User: The target is a HIT domain-containing protein from Pseudomonadota.

Target sequence: MMPYLQECVLCNADGGILIASTDRWRVIRALDQEGFPLTYRVVWNAHVAEFSDLSQDERHECMAAVAWVEQAMRRFLQPQKINLAAFGNMVPHLHWHLVARYPWDSRFPASPWAAPVRENAVERWEALLPQQQQLEQYLCDDVALAHGY

Starting binder sequence: SAAARAELRRALKQARQVLAAARKITEPATRRFYLRVLHVIFDNYYELADIDDEEADEILDRIEDFLDHDSEPLPDIFQAIEDEIDRLEREVNQ

Predicted structure:
């Protein structure tokens, strides 16, 4: 029985578009990152607030999932950098943000959460839609092969 | 087939999630991106479901016209998208 909190949005919903899932974690495409529409999150399925609350094996599994998604994002989106973060101030349920960064994005080289310093070039994000589709198909197919889903 | 219908249902779930997000987004550029994503979802849906009716042509044209010309109020295009999702959900669940 996984830990669960009734009022937690990540216990009660996927948290975005579900891309890939295992018994213990899932990958979603975030729909709430203004300025960065191609942002992914690795969400731990059980309600666990801090990364260090996971067991050693769970921490290894969680970070392996993060690395797996990062590698796929690099392959298909070819970003300048991937930013990785776990916060949880608003939703204290363990989730890792993966944000593709480009010199043309609205905040580069500042954090994705900083104030924008240039206009959001929507056309450049739209040009990545075919690669996003390939990335998400790859993640879905690969998790099925690796985990028997 | 059962696999095709499952994929169609998943697409409609995604469309509803993207629409809900688009209603909440305040930055116009990000909101326009989500409307483009909705257009893609519908286009792919119609191809997979082999749909070419007037309603499909209408919603694709309305979204494109909105993105190109701001042809109608934002609440009206959101309502039109929601109505089309509702229509497709009724069809796929029959």
């Amino acid at each position: 029985m996984m830990p669960y909190l009734q009022e937690c949005v990540l216990c009660n919903a996927d948290g975005g578009i579900l891309i890939a899932s295992t018994d213990r974690w899932r990958v979603i495409r975030a729909l709430d990152q203004e300025g960065f529409p191609l942002t992914y999150r690795v969400v731990w399925n059980a309600h666990v607030a801090e990364f260090s609350d996971l067991s050693q094996d769970e921490r290894h599994e969680c970070m392996a999932a993060v690395a797996w998604v990062e590698q796929a994002m690099r392959r298909f989106l070819q970003p300048q950098k991937i930013n990785l973060a776990a916060f949880g101030n608003m939703v204290p349920h363990l989730h890792w943000h993966l944000v593709a960064r480009y010199p043309w994005d609205s905040r580069f080289p500042a954090s994705p959460w900083a104030a924008p310093v240039r206009e959001n070039a929507v056309e450049r994000w739209e040009a990545l839609l075919p690669q996003q589709q390939q990335l998400e198909q790859y993640l879905c197919d690969d998790v099925a092969l690796a985990h028997g889903y | 087939s059962a696999a095709a219908r499952a994929e169609l249902r998943r697409a409609l779930k995604q469309a509803r999630q993207v629409l809900a997000a688009a209603r909440k987004i305040t930055e116009p550029a990000t909101r326009r991106f989500y409307l483009r994503v909705l257009h893609v979802i519908f286009d792919n849906y119609y191809e997979l479901a082999d749909i070419d009716d007037e309603e499909a042509d209408e919603i694709l044209d309305r979204i494109e016209d909105f993105l190109d010309h701001d042809s109608e109020p934002l609440p009206d295009i959101f309502q039109a998208i929601e109505d089309e999702i509702d229509r497709l959900e009724r069809e796929v669940n029959q």

Advisor: All structures and binding effects here are computed estimates, which only experiments could confirm.

User: In the model, does the binder mutation R36→K tighten or loosen the complex?

Advisor: It loosens the modelled complex, so the starting design remains the incumbent. In the binder's second helix, R36 rests against target E126, and lysine does the same. Both charge and contact survive, leaving the decline unexplained.

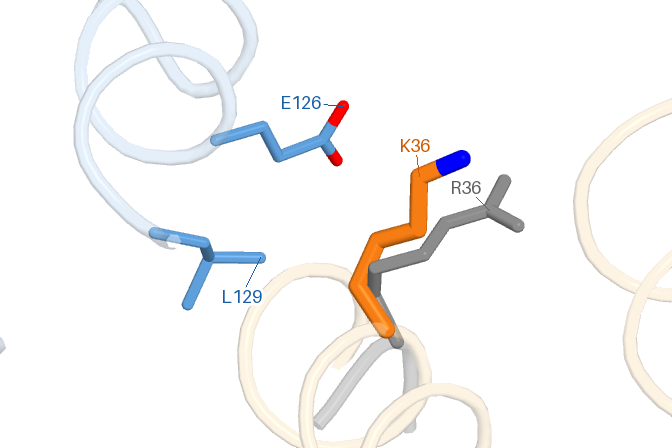
R36→K beside target E126 and L129, with the old side chain gray, the new one orange and target residues blue. Dashes in these pictures mark polar contacts in a single prediction; the text counts only contacts that most of the models share.

User: If we introduce R32→I, should we expect the binder to improve?

Advisor: No, expect a steep decline. R32, also in the second helix, only grazes target E126, and isoleucine makes no lasting contact with the target. So small a loss hardly explains the drop, though the positive charge may matter near that glutamate.

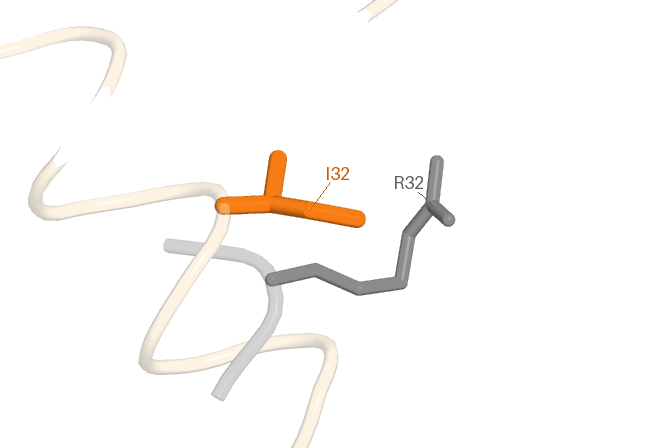
R32→I, with no target residue close enough to be drawn.

User: Sort E27→D with F33→L into one of three predicted bins: stronger binder, weaker binder, or no change.

Advisor: Weaker binder, by a wide predicted margin. E27, in the loop between the first two helices, hydrogen-bonds to target E34, N120 and the backbone of G35. F33, in the second helix, nestles against target P37, W125, E126 and L129. With both side chains smaller, the binder has no reliable placement, and either mutation could be responsible.

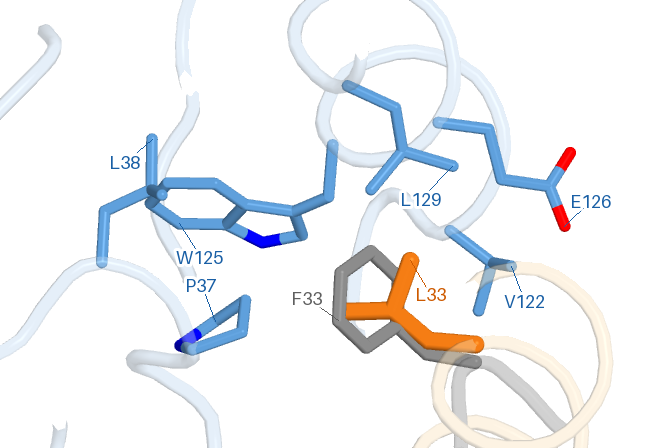
F33→L among target P37, W125, E126 and L129.

User: Is the E27→N variant worth synthesizing if my goal is tighter predicted binding?

Advisor: No, it is predicted to bind far worse. Asparagine removes a negative charge that sits close to target E34, which might seem helpful. It is also shorter and may fail to reach target G35 and N120, but the complex is too uncertain to show this.

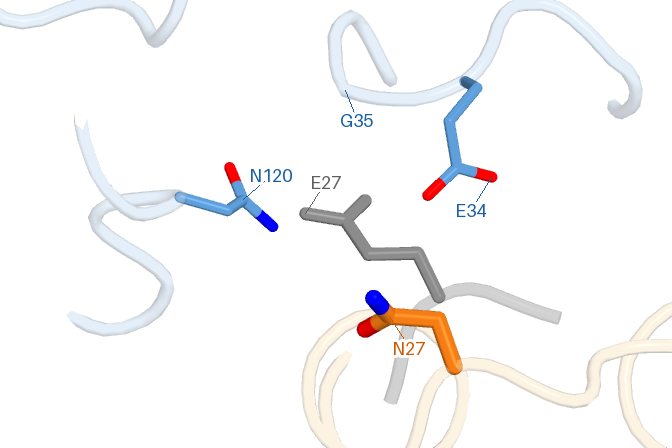
E27→N near target E34, G35 and N120.

User: Might the variant with A21→E and T30→S be expected to bind more poorly?

Advisor: Yes, much poorer binding is expected, and no dependable arrangement emerges. A21, in the first helix, touches target L31, a greasy neighbour for a new charge. T30, in the second helix, hydrogen-bonds to target N120 and the G35 backbone, and serine keeps its hydroxyl but loses its methyl. The two effects cannot be separated.

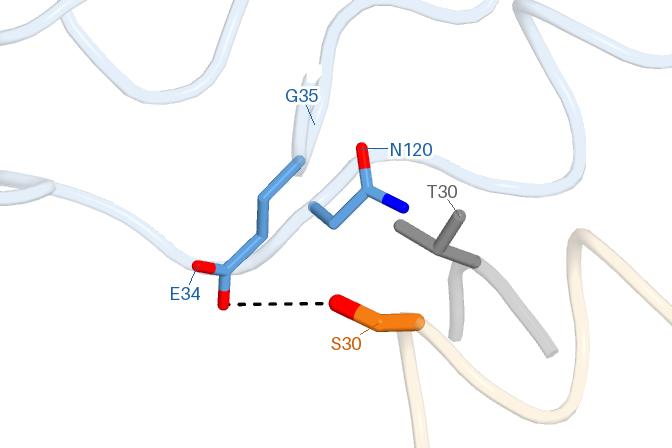
T30→S near target E34, G35 and N120.

User: Is the V18→L variant predicted to bind more tightly than the incumbent?

Advisor: No, less tightly in the prediction. V18, in the first helix, just brushes target I17 and L31, whereas leucine presses against L31. Added hydrophobic contact often helps, so the contacts do not account for this result.

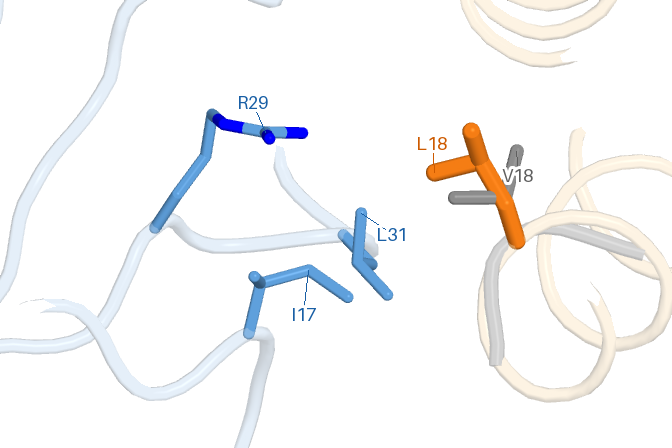
V18→L beside target I17, R29 and L31.

User: Does E27→Q tighten or loosen the modelled complex?

Advisor: It loosens the modelled complex greatly, leaving the binder's position in doubt. Glutamine matches glutamate's length, so reach alone cannot explain the losses here. The carboxylate itself may matter, perhaps for accepting hydrogen bonds around target G35 and N120.

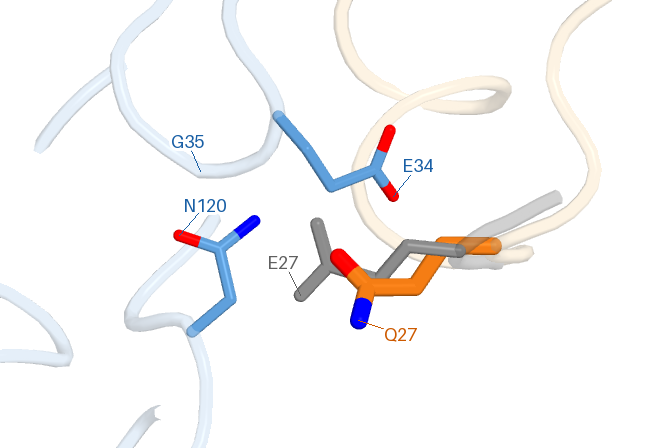
E27→Q near target E34, G35 and N120.

User: Should we expect V37→F to improve the binder?

Advisor: No, expect a large decline. V37, in the second helix, lightly touches target L129, and with phenylalanine no trustworthy complex forms in the model. A rigid ring may be too bulky for this spot.

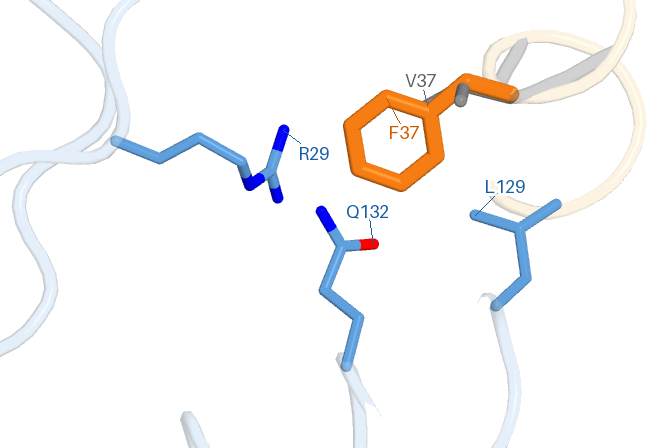
V37→F laid onto the earlier design's pose, near target R29, L129 and Q132.

User: Where do the predictions place I25→V: stronger, weaker, or no change?

Advisor: No change is predicted, so the incumbent stays. I25, in the loop, leans on target E34, and the shorter valine loses steady contact. Binder E27 also gives up its backbone hydrogen bond to that glutamate, while binder F33 gains contact with target V122. These shifts may offset one another, or simply matter little.

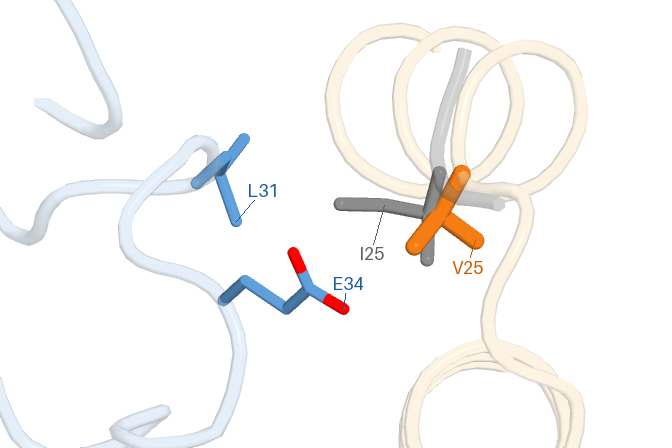
I25→V beside target L31 and E34.

User: Is A29→G worth synthesizing, going by its predicted binding?

Advisor: Yes, it is predicted to bind far better, and it becomes the incumbent. A29, early in the second helix, sits against target N120, while glycine only skims N120 and V122. Binder T30 now meets target E34. Binder E27 loses its hydrogen bonds to target E34 and G35, but keeps the one to N120, and its charge no longer crowds that of E34.

Removing the methyl may let the binder settle more comfortably here. Charge relief is doubtful as the whole explanation, since both neutral replacements for E27 fare badly.

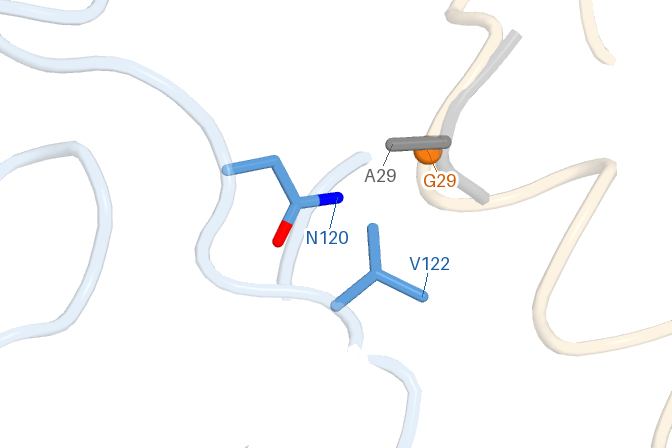
A29→G beside target N120 and V122.

User: Might F33→R with R36→Q be expected to bind more poorly?

Advisor: Yes, far poorer binding is expected, with no convincing placement. Arginine puts a charge where F33 fits against target P37, W125 and L129, while glutamine removes the positive charge beside target E126. Either could be costly.

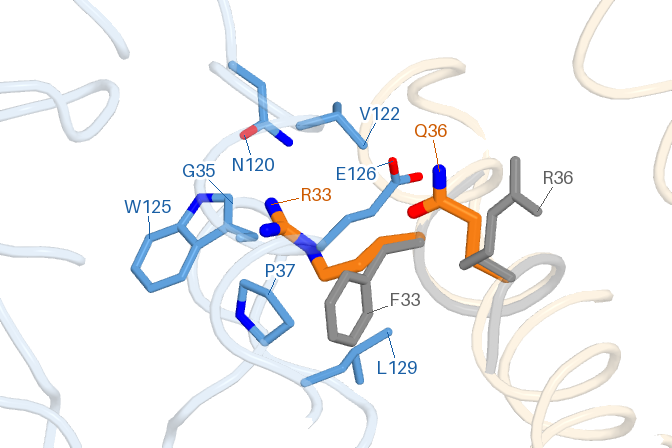
F33→R and R36→Q laid onto the earlier design's pose, near target P37, W125, E126 and L129.

User: In the model, does the variant with F33→L and V37→S bind more tightly than the incumbent?

Advisor: No, it is predicted to bind much less tightly. Leucine keeps F33's contacts with target P37, W125 and E126 but loses L129, which serine, like valine, only grazes. Binder R36 picks up L129, yet the loop's T26 and E27 lose their hydrogen bonding and packing, respectively, with target E34. A less well filled hydrophobic patch may shift the binder, though neither mutation is tested alone.

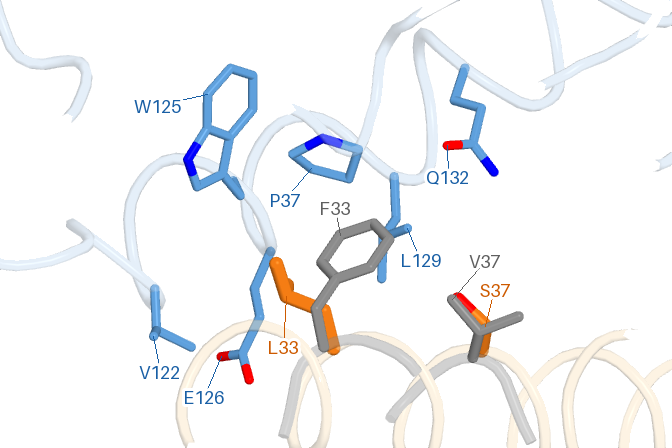
F33→L and V37→S near target P37, W125, E126 and L129.

User: In the model, does E27→W with R36→Q tighten or loosen the complex?

Advisor: It loosens the modelled complex sharply, and the arrangement becomes uncertain. Tryptophan puts a large ring in place of the carboxylate that bonds to target N120, and glutamine again removes the charge by target E126. The result fits the earlier sensitivity of both positions without singling out either.

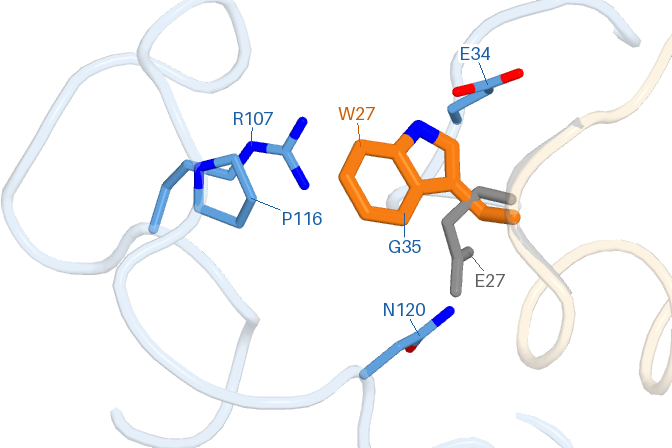
E27→W laid onto the earlier design's pose, near target E34, G35, R107 and N120.

User: If we introduce E27→R and R36→W, should we expect improvement?

Advisor: No, expect a severe decline, again without a credible complex. Arginine at 27 might seem to complement target E34, but it cannot accept a hydrogen bond from target N120 as glutamate can. Tryptophan at 36 trades a flexible cation for a bulky ring beside target E126. Their separate contributions are unknown.

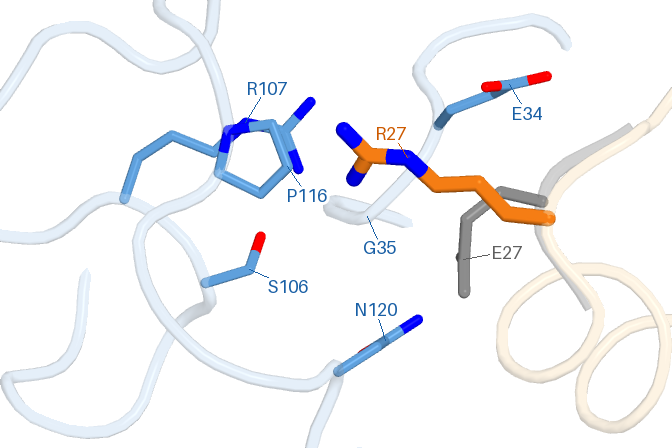
E27→R laid onto the earlier design's pose, near target E34, R107 and N120.

User: Which predicted bin takes Q14→D with V37→E: stronger, weaker, or no change?

Advisor: Stronger binder, by prediction, and this variant is the new incumbent. At position 14, in the first helix, aspartate keeps glutamine's contact with target I17. At 37, where valine only brushes target L129, glutamate lies against it, forms a salt bridge with target R29 and hydrogen-bonds to target Q132. Binder R36 also gains contact with L129.

A flexible chain with a charged tip plausibly suits this mixed surface, although the gain belongs to the pair because neither mutation appears alone.

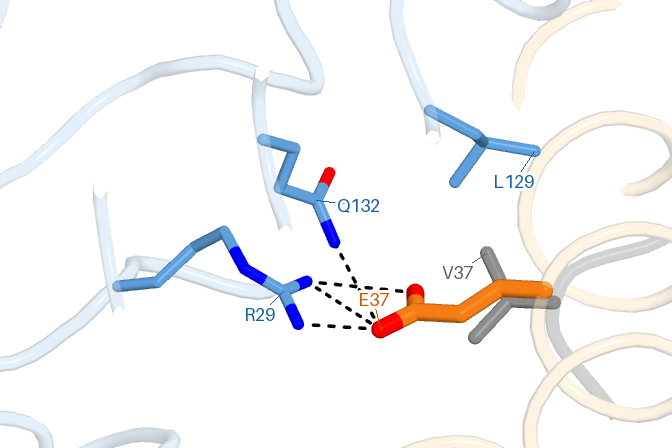
V37→E beside target R29, L129 and Q132.

User: Is F33→Y worth synthesizing if I want tighter predicted binding?

Advisor: Probably not; predicted binding looks unchanged, and phenylalanine stays. Tyrosine preserves the ring's contacts with target P37, W125, E126 and L129 and adds a hydrogen bond to Q132. That bond may only repay the cost of taking the hydroxyl out of water.

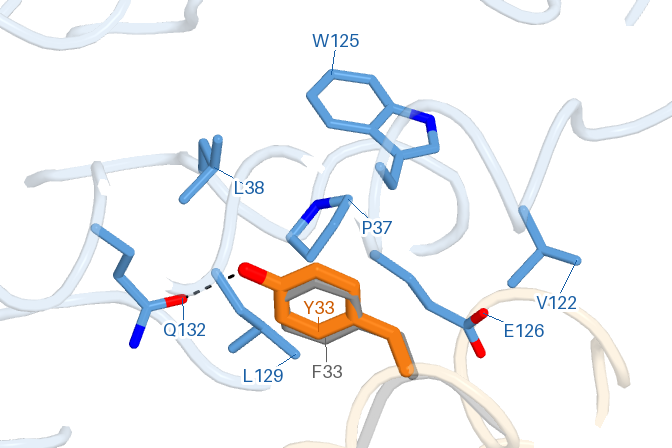
F33→Y among target P37, W125, E126, L129 and Q132.

User: Might K13→R with N44→T be expected to bind more poorly?

Advisor: No; predicted binding is similar, and neither mutation is kept. K13, in the first helix, forms a salt bridge with target D14, whereas arginine finds no stable partner. At 44, in the second helix, asparagine and threonine both skim target Q133. The salt bridge seems dispensable, unless threonine masks its loss.

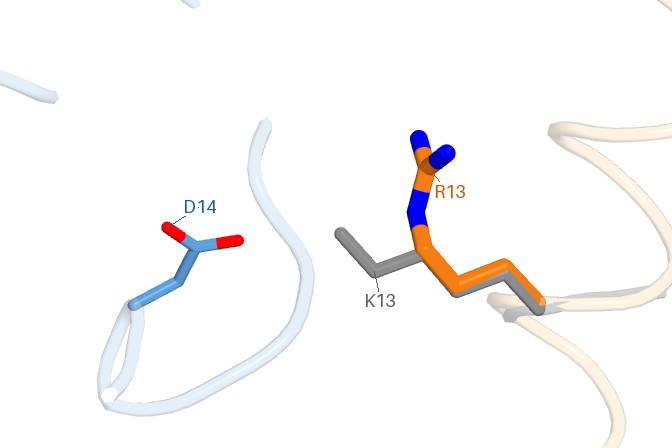
K13→R near target D14.

User: Is the V40→L variant predicted to bind more tightly than the incumbent?

Advisor: No, about as tightly in the model, so valine stays. V40, in the second helix, lightly touches target L129 and Q133, and leucine settles against Q133. Extra hydrocarbon against a polar side chain probably offers little.

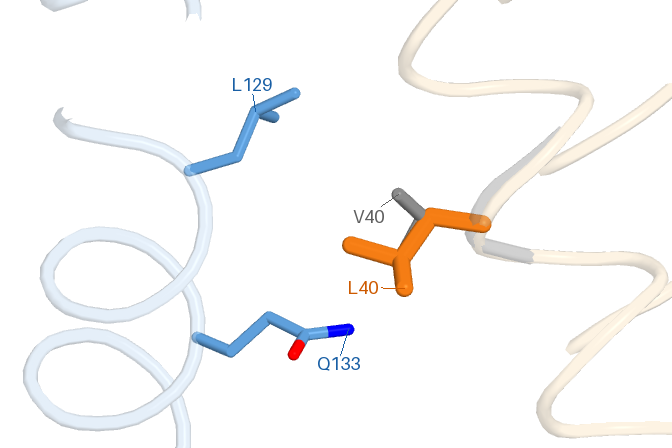
V40→L beside target L129 and Q133.

User: Which design is best overall?

Advisor: The one carrying Q14→D, A29→G and V37→E. It is predicted to bind far better than the starting design, with a confidently modelled interface.

Final sequence: SAAARAELRRALKDARQVLAAARKITEPGTRRFYLRELHVIFDNYYELADIDDEEADEILDRIEDFLDHDSEPLPDIFQAIEDEIDRLEREVNQ

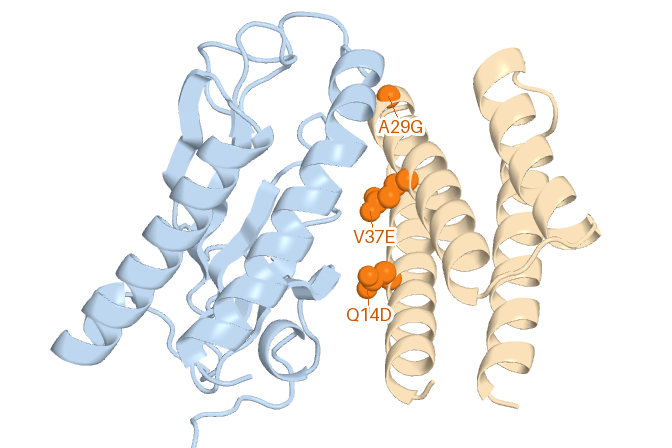
The final complex, with the target pale blue, the binder pale orange and side chains that differ from the start as orange spheres.

User: What does this target want from a binder?

Advisor: The predictions favor an aromatic ring at binder position 33, phenylalanine or tyrosine, against target P37, W125, E126 and L129. Around it they favor glycine at 29, glutamate at 27 for target N120, and arginines at 32 and 36 near target E126. Glutamate at 37, reaching target R29 and Q132, is favored in combination with aspartate at 14.

In the final model, binder T26 and T30 hold the target's E34–G35 loop, while binder Q17, A21 and Y34 engage target G16, I17 and L31. Of these, only A21 and T30 are varied, and only together, at a heavy predicted cost.

The predictions argue against replacing E27, even conservatively, and against leucine at 18 or phenylalanine at 37. Variants that lose the ring at 33 also fare badly, though each carries another mutation. Positions 13, 25, 40 and 44 appear to tolerate modest substitutions, and an added contact alone does not guarantee better predicted binding.